# A nanobody against a strand-rich site on a capsid protein

The target, a capsid protein from Circular genetic element sp., offers a site made mostly of β-strands, where glutamines, glutamates and backbone groups lie beside a few nonpolar side chains. A binder has to cover that nonpolar surface while finding partners for the polar groups it takes out of water. All structures and outcomes here are computed, and none has been checked by experiment.

Target sequence: MTKGVSVTSSIITISGQTTELVPGTMEQEQVPLSLDILNREVLLIYAIDMNVQNPDALAGTNTFTEASLSSTSRTTLGRISDTNVMGFASKAIRAGGFVDGGVGFMEVSPETPTANSLDYIGIVSTNDFFVQVQGFQNVGVKQVDWRIWCARAKVTADIYAALVQGETLSA

Starting nanobody: EVQLVESGGGQVETGGSLRLSCQASGSISDITKMAWFRQRPGKEREFVATINLLTDETTYGSSVKGRFTISRDNAKSTVYLQMNSLKPEDTAVYYCYAKSRRGQSWGQGTQVTVSS

Predicted structure:
């Protein structure tokens, strides 16, 4: 645990679904929180699970379903290299370029801390977080089912200021 | 569970206007987004417009942008689609859609017919 962070609740879960409206166009869902921002309350995220819907299996085509979870709003699907992204998942069916009847499968899931770690993997200082989903080359719209394990905490004023500054610059 | 009831469909001449309404009822407190889709004869259902109920941000399909306007009345959980400068290709069954964090719901649809 980072010095100056005091956990104020038990671990709870928040879950949901995020679904494209148009195949291949990123869709984002805002998830509101009820944080007491006047008292520097934040949400600590301990784990993220993201189950993306299988992409379509289309001969001659590479298809993907991808999702990200971020602390601030995004205009494009997130990658773990982006400062505000706390989770990423992907499934791919690669049927383009195979001439002998094989297909490639690829899956990326959010990493889970080791059993010996009680440290959080993300922190949200705003009253929301965001989930993005985007498919590529699918016929139909795609969905992600997601869940986070989280707890409320209070932070010192200097830590809170640093978090707000980071979110202002990273969005 | 969320129930959606569309109204305001009908027949109108090219260049005319209609306003569709969608009343949401049931477990409506978790709805974060509402939208209109349409299904033209012989075509797949297509996106028309959406409104984010948390932010009031709106987005439109390219074929209707500048002609259609989505809006809402928070007091009644009602979403509207104002359709102006209607064309025969706007003839379709229009469906209301609602998204909550945990699921989605569709209305039964209302017919819009634009005559030449």
């Amino acid at each position: 645990m980072t010095k100056g962070v005091s956990v104020t609740s038990s671990i709870i879960t928040i879950s949901g679904q995020t679904t494209e409206l148009v195949p291949g166009t990123m869709e984002q869902e805002q998830v509101p929180l009820s944080l007491d921002i006047l008292n520097r309350e934040v949400l600590l995220i301990y784990a993220i699970d993201m189950n993306v819907q299988n992409p379509d299996a289309l001969a001659g085509t590479n298809t993907f379903t991808e999702a990200s979870l971020s602390s601030t709003s995004r205009t494009t699907l997130g990658r773990i290299s982006d400062t505000n992204v706390m989770g990423f998942a992907s499934k791919a069916i690669r049927a383009g370029g195979f001439v002998d009847g094989g297909v490639g499968f690829m899956e990326v899931s959010p990493e889970t801390p080791t059993a010996n770690s009680l440290d959080y993997i993300g922190i949200v200082s705003t009253n929301d977080f965001f989930v993005q989903v985007q498919g590529f080359q699918n016929v139909g719209v795609k969905q992600v089912d997601w869940r986070i394990w989280c707890a409320r905490a209070k932070v010192t004023a200097d830590i809170y200021a640093a978090l707000v500054q980071g979110e202002t610059l990273s969005a | 569970e969320v129930q959606l009831v569309e109204s305001g469909g009908g027949q109108v001449e090219t260049g005319g206007s209609l306003r569709l309404s969608c009343q949401a009822s049931g477990s409506i407190s978790d709805i974060t987004k509402m939208a209109w889709f349409r299904q033209r004869p012989g075509k797949e259902r297509e996106f028309v417009a959406t409104i984010n109920l948390l932010t009031d941000e709106t987005t439109y399909g390219s074929s209707v942008k500048g002609r259609f306007t989505i809006s809402r009345d928070n007091a009644k959980s009602t979403v509207y689609l104002q359709m102006n400068s209607l064309k025969p290709e706007d003839t379709a069954v229009y469906y209301c859609y609602a998204k909550s964090r945990r699921g989605q719901s569709w209305g039964q649809g209302t017919q819009v017919t634009v005559s030449s």

Numbering runs sequentially along each chain and follows no antibody scheme. Every edit is to the binder, and each design is compared with the parent, the best design up to that point.

## Basic side chains in CDR1 and CDR3

The first design carries K33N in CDR1, where the lysine forms a salt bridge with target E27 and a hydrogen bond to the backbone of Q28. Predicted affinity falls far below the parent's, and the variant cannot be placed reliably on the target. Asparagine is neutral and shorter, so it probably supplies neither the charge nor the reach.

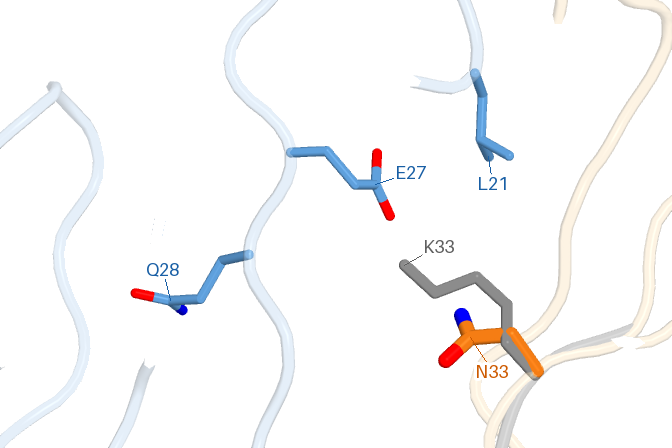
K33N overlaid on the parent's pose near target L21, E27 and Q28, with the old side chain gray, the new one orange and target residues blue. Dashes in these pictures mark polar contacts in a single prediction; the text counts only contacts that most of the models share.

R101K changes a CDR3 arginine that lies against target S15, G16 and W146, hydrogen-bonds to the S15 backbone and pairs main chain to main chain with Q17. Modelled binding drops sharply, with no dependable pose. Positive charge alone is evidently insufficient, and lysine may lack the shape to pack here.

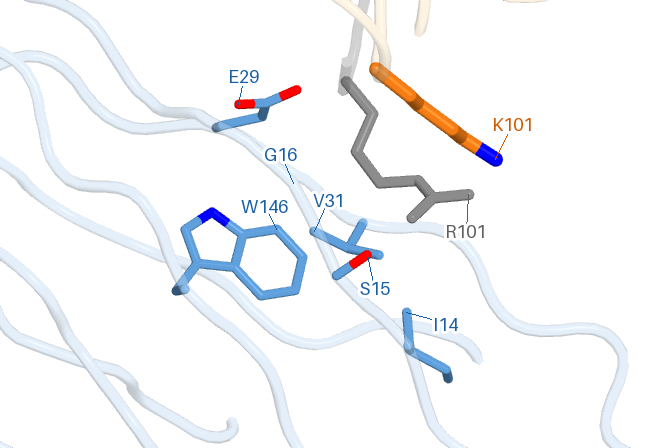
R101K overlaid on the parent's pose, with target I14, S15, G16, E29, V31 and W146.

## CDR2 and the surroundings of target L21 and Q30

The next design combines N52I and Y97K. Binder N52 in CDR2 only grazes target Q30, while Y97 at the base of CDR3 rests on target L21. The model says the pair greatly weakens the interface and leaves the docking uncertain. A charge beside leucine is a plausible cause, though the loss of the asparagine amide could also matter.

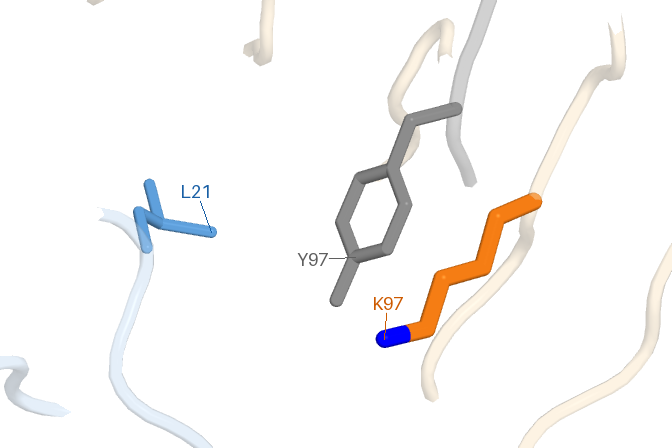
Y97K beside target L21.

T32H replaces a CDR1 threonine that brushes target E29, and L54Y, made with it, replaces a CDR2 leucine seated on target Q30 and P32. Together they are predicted to be very detrimental to binding, and no clear complex emerges. Either ring might crowd the interface.

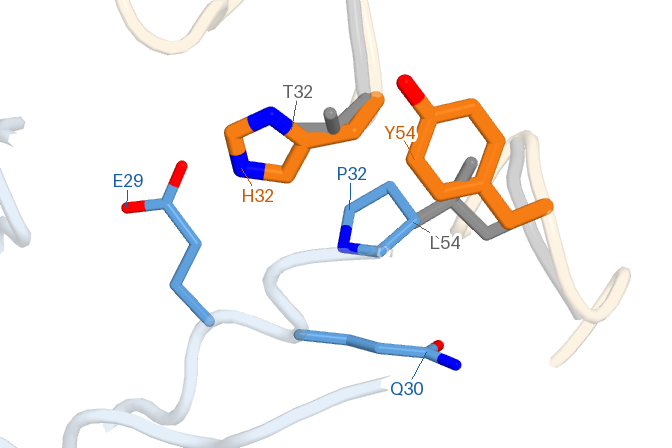
T32H and L54Y overlaid on the parent's pose, with target E29, Q30 and P32.

L54N changes only that leucine on Q30 and P32. In predicted binding, the parent has a wide advantage, and the variant finds no settled position. Asparagine is similar in size but polar, which suggests that the proline ring needs a nonpolar partner.

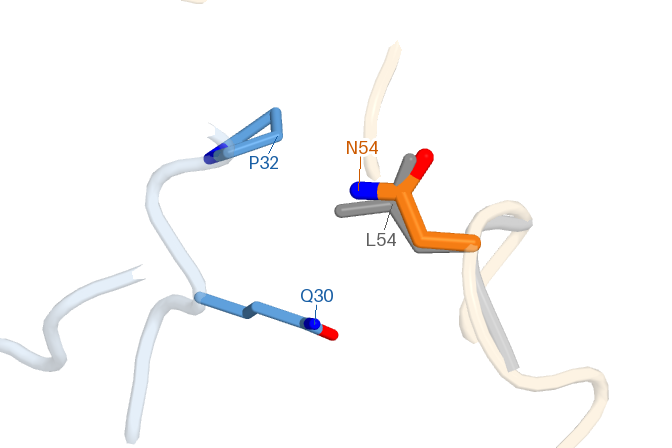
L54N overlaid on the parent's pose, with target Q30 and P32.

K33R with L54Y alters both the lysine that meets target E27 and Q28 and the leucine on Q30 and P32. With these edits, the binder is expected to hold the target far more loosely, and its placement is unreliable. Arginine keeps the charge but changes the hydrogen-bond geometry. Since L54Y comes with it, its own effect is unknown.

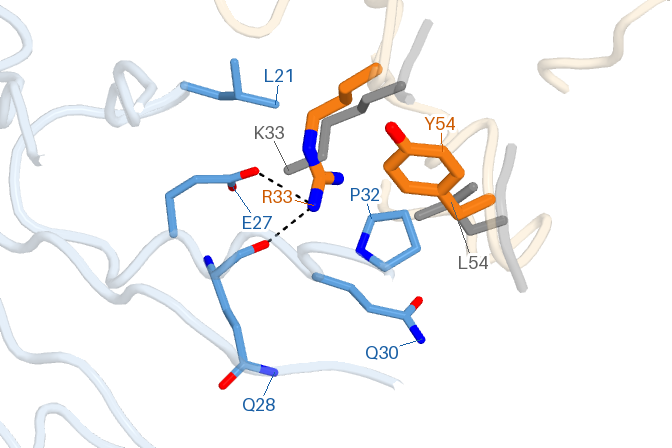
K33R and L54Y with target L21, E27, Q28, Q30 and P32.

L54I swaps the leucine against target Q30 and P32 for its isomer. Computed affinity shows a steep decline from the parent, without a trustworthy pose. Isoleucine is just as nonpolar but branches closer to the backbone, so shape probably matters too.

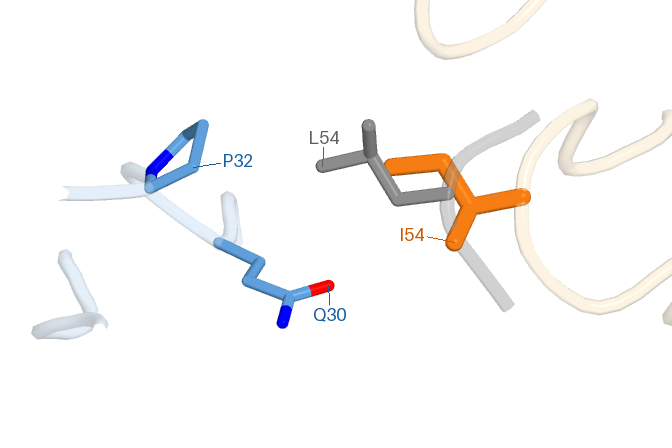
L54I beside target Q30 and P32.

Y97G and R102A remove the CDR3 ring on target L21 and an arginine that skims target Q17. Binding drops heavily, according to the model, and the binder's position is unresolved. Uncovering L21 or loosening the loop with glycine could be responsible, but R102A may contribute.

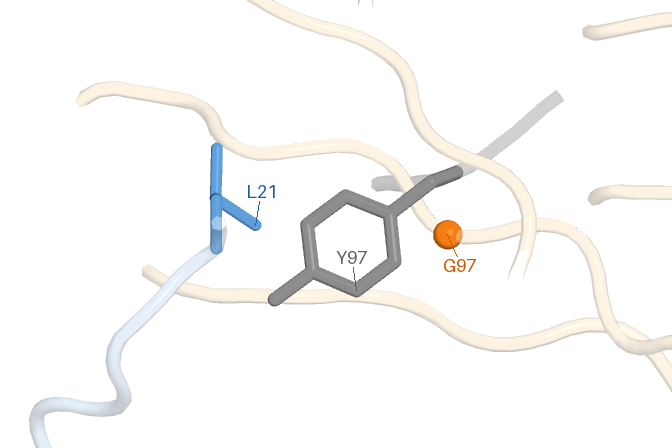
Y97G beside target L21.

T55N edits a CDR2 threonine at the fringe of target Q30. The model says it strengthens the interface. The asparagine still makes only glancing contact, while binder R101 gains a hydrogen bond from its backbone to target E29 and stops packing on S15 and G16. The local contacts do not explain the gain, which may be indirect. This design becomes the parent.

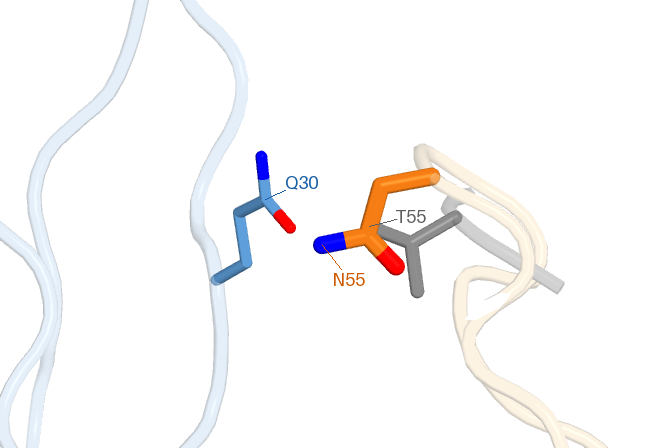
T55N beside target Q30.

## CDR3 along target S15 to Q17

S100T and R102Q come together in CDR3, where S100 lightly touches target Q17 and E29, and R102 lightly touches Q17. The pair is predicted to benefit binding. Q102 hydrogen-bonds to both the side chain and backbone of target S15, while T100 only grazes E29. Binder R101 returns to packing on S15 and loses its bond to E29. The glutamine amide, able to donate and accept, seems suited to this polar strand, although neither edit is isolated. Both are carried forward.

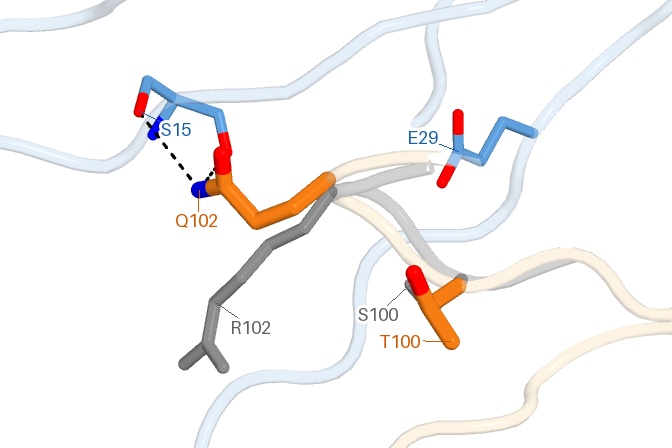
S100T and R102Q with target S15 and E29.

The following design pairs R101L with G103S. Binder R101 now covers target I14, S15, G16 and W146 and bonds to the S15 and Q17 backbones, whereas G103 scarcely meets Q17. Against the parent, the variant has the advantage in predicted binding.

L101 keeps the main-chain bond with Q17 but packs on target E29 and V31, and S103 remains peripheral. Binder T32 and N55 gain hydrogen bonds to target E29 and Q30 respectively, and binder K99 now packs on E29. Q102 loses its bond to the S15 side chain. Leucine may find a nonpolar fit on V31 that lysine could not, though the parent differs from that earlier case and G103S may share the credit. Both edits enter the parent.

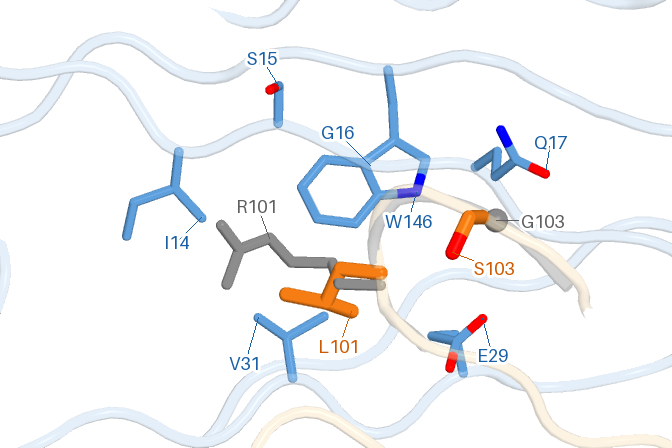
R101L and G103S with target I14, S15, G16, Q17, E29, V31 and W146.

## Packing on target L21, E29 and P32

Y97D and L101I replace the ring on target L21 and the leucine that lies on E29 and V31 while pairing with the Q17 backbone. This variant is expected to bind much more loosely, and it has no convincing docked structure. Burying a carboxylate against leucine would be costly, and isoleucine may fit poorly, but the effects cannot be separated.

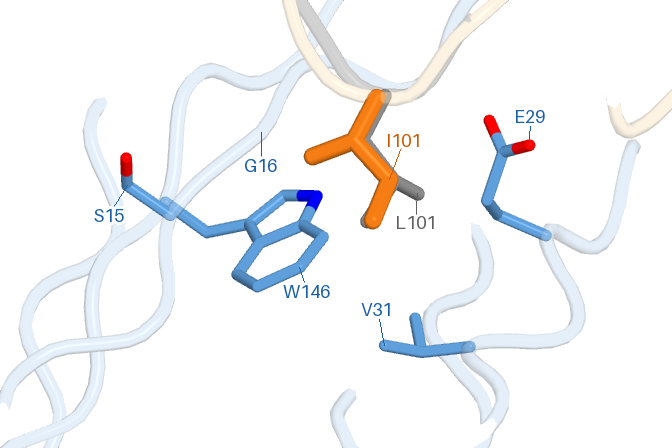
L101I overlaid on the parent's pose, with target S15, G16, E29, V31 and W146.

L54A shortens the CDR2 leucine on target Q30 and P32. Predicted affinity declines greatly from the parent. Alanine leaves P32 and hardly reaches Q30. Binder N52 and N55 lose their hydrogen bonds to Q30, and binder K33 loses its bond to the Q28 backbone. Leucine's packing therefore appears to hold the neighboring polar contacts in register.

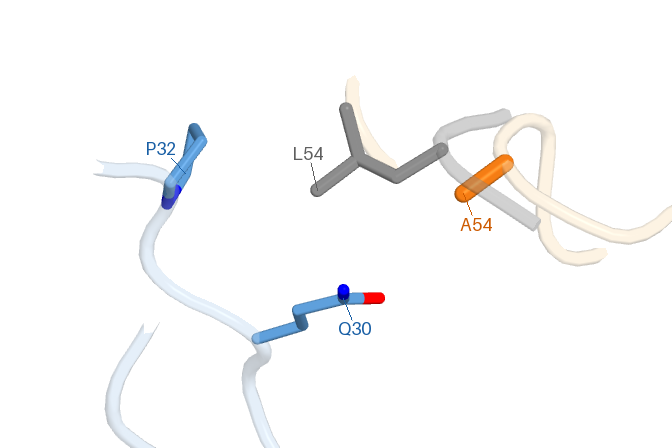
L54A beside target Q30 and P32.

Y97W exchanges the tyrosine on target L21 for tryptophan. Modelled binding holds roughly steady. The indole also rests on L21, suggesting that either aromatic face serves and that extra size adds little. The parent keeps its tyrosine.

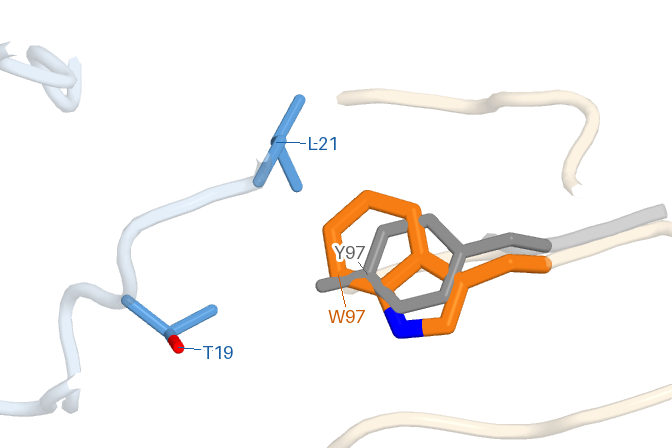
Y97W with target T19 and L21.

K99Y and Q102N both alter CDR3. Binder K99 packs on target Q17 and E29, bonds to the Q17 backbone and forms a salt bridge with E29, while Q102 bonds to the S15 backbone and, through its own backbone, to Q17. The model says the interface weakens severely, leaving the pose in doubt. Tyrosine cannot form the salt bridge and asparagine may fall short of S15, so either could be the cause.

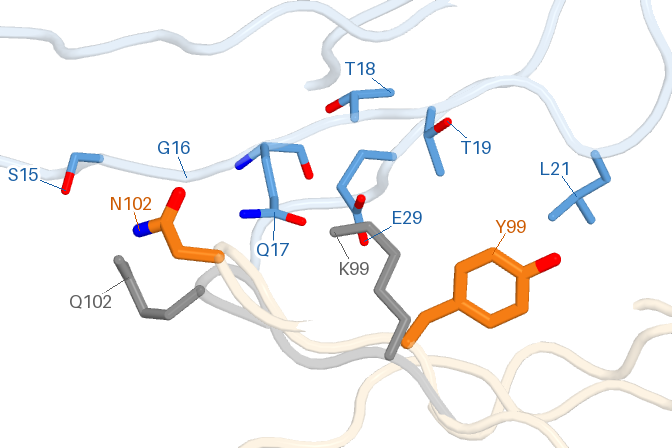
K99Y and Q102N overlaid on the parent's pose, with target S15, G16, Q17, T18, T19, L21 and E29.

## The assembled interface

The best design carries T55N, S100T, R101L, R102Q and G103S. It is predicted to bind far better than the starting nanobody, and its interface is modelled with confidence.

Final sequence: EVQLVESGGGQVETGGSLRLSCQASGSISDITKMAWFRQRPGKEREFVATINLLNDETTYGSSVKGRFTISRDNAKSTVYLQMNSLKPEDTAVYYCYAKTLQSQSWGQGTQVTVSS

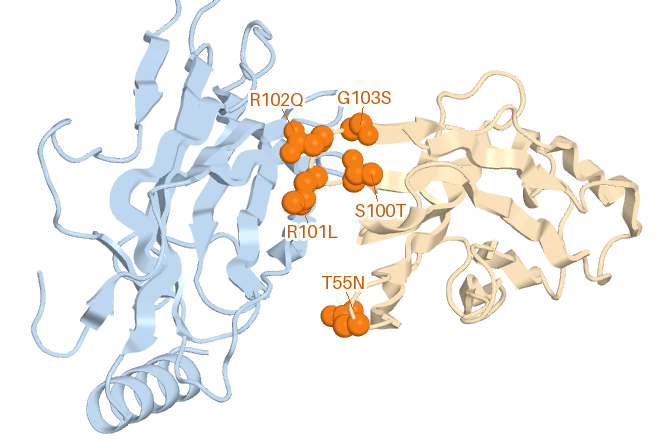
The final complex, with the target pale blue, the binder pale orange and the side chains that differ from the start as orange spheres.

## What this target wants

The predictions favor nonpolar cover for target L21, supplied by binder F37, F47, T50 and a tyrosine or tryptophan at 97. They favor leucine at binder 54 on target Q30 and P32, and support leucine at 101 on target E29 and V31, with its backbone paired to Q17.

Around this packing, they favor lysines at binder 33 and 99 facing target E27 and E29. Neutral polar side chains complete the modelled interface: binder T32 bonds to target E29, N52 and N55 to Q30, Q102 to the S15 backbone, and Q104 to Q17 and Q143.

The clearest edits to avoid are asparagine at binder 33, lysine at 101, and asparagine, isoleucine or alanine at 54. Charge or glycine at 97 and tyrosine at 54 or 99 are also suspect, though these appear only in combinations. Even conservative swaps deserve caution, because the predictions favor side chains that match this site in shape as well as chemistry.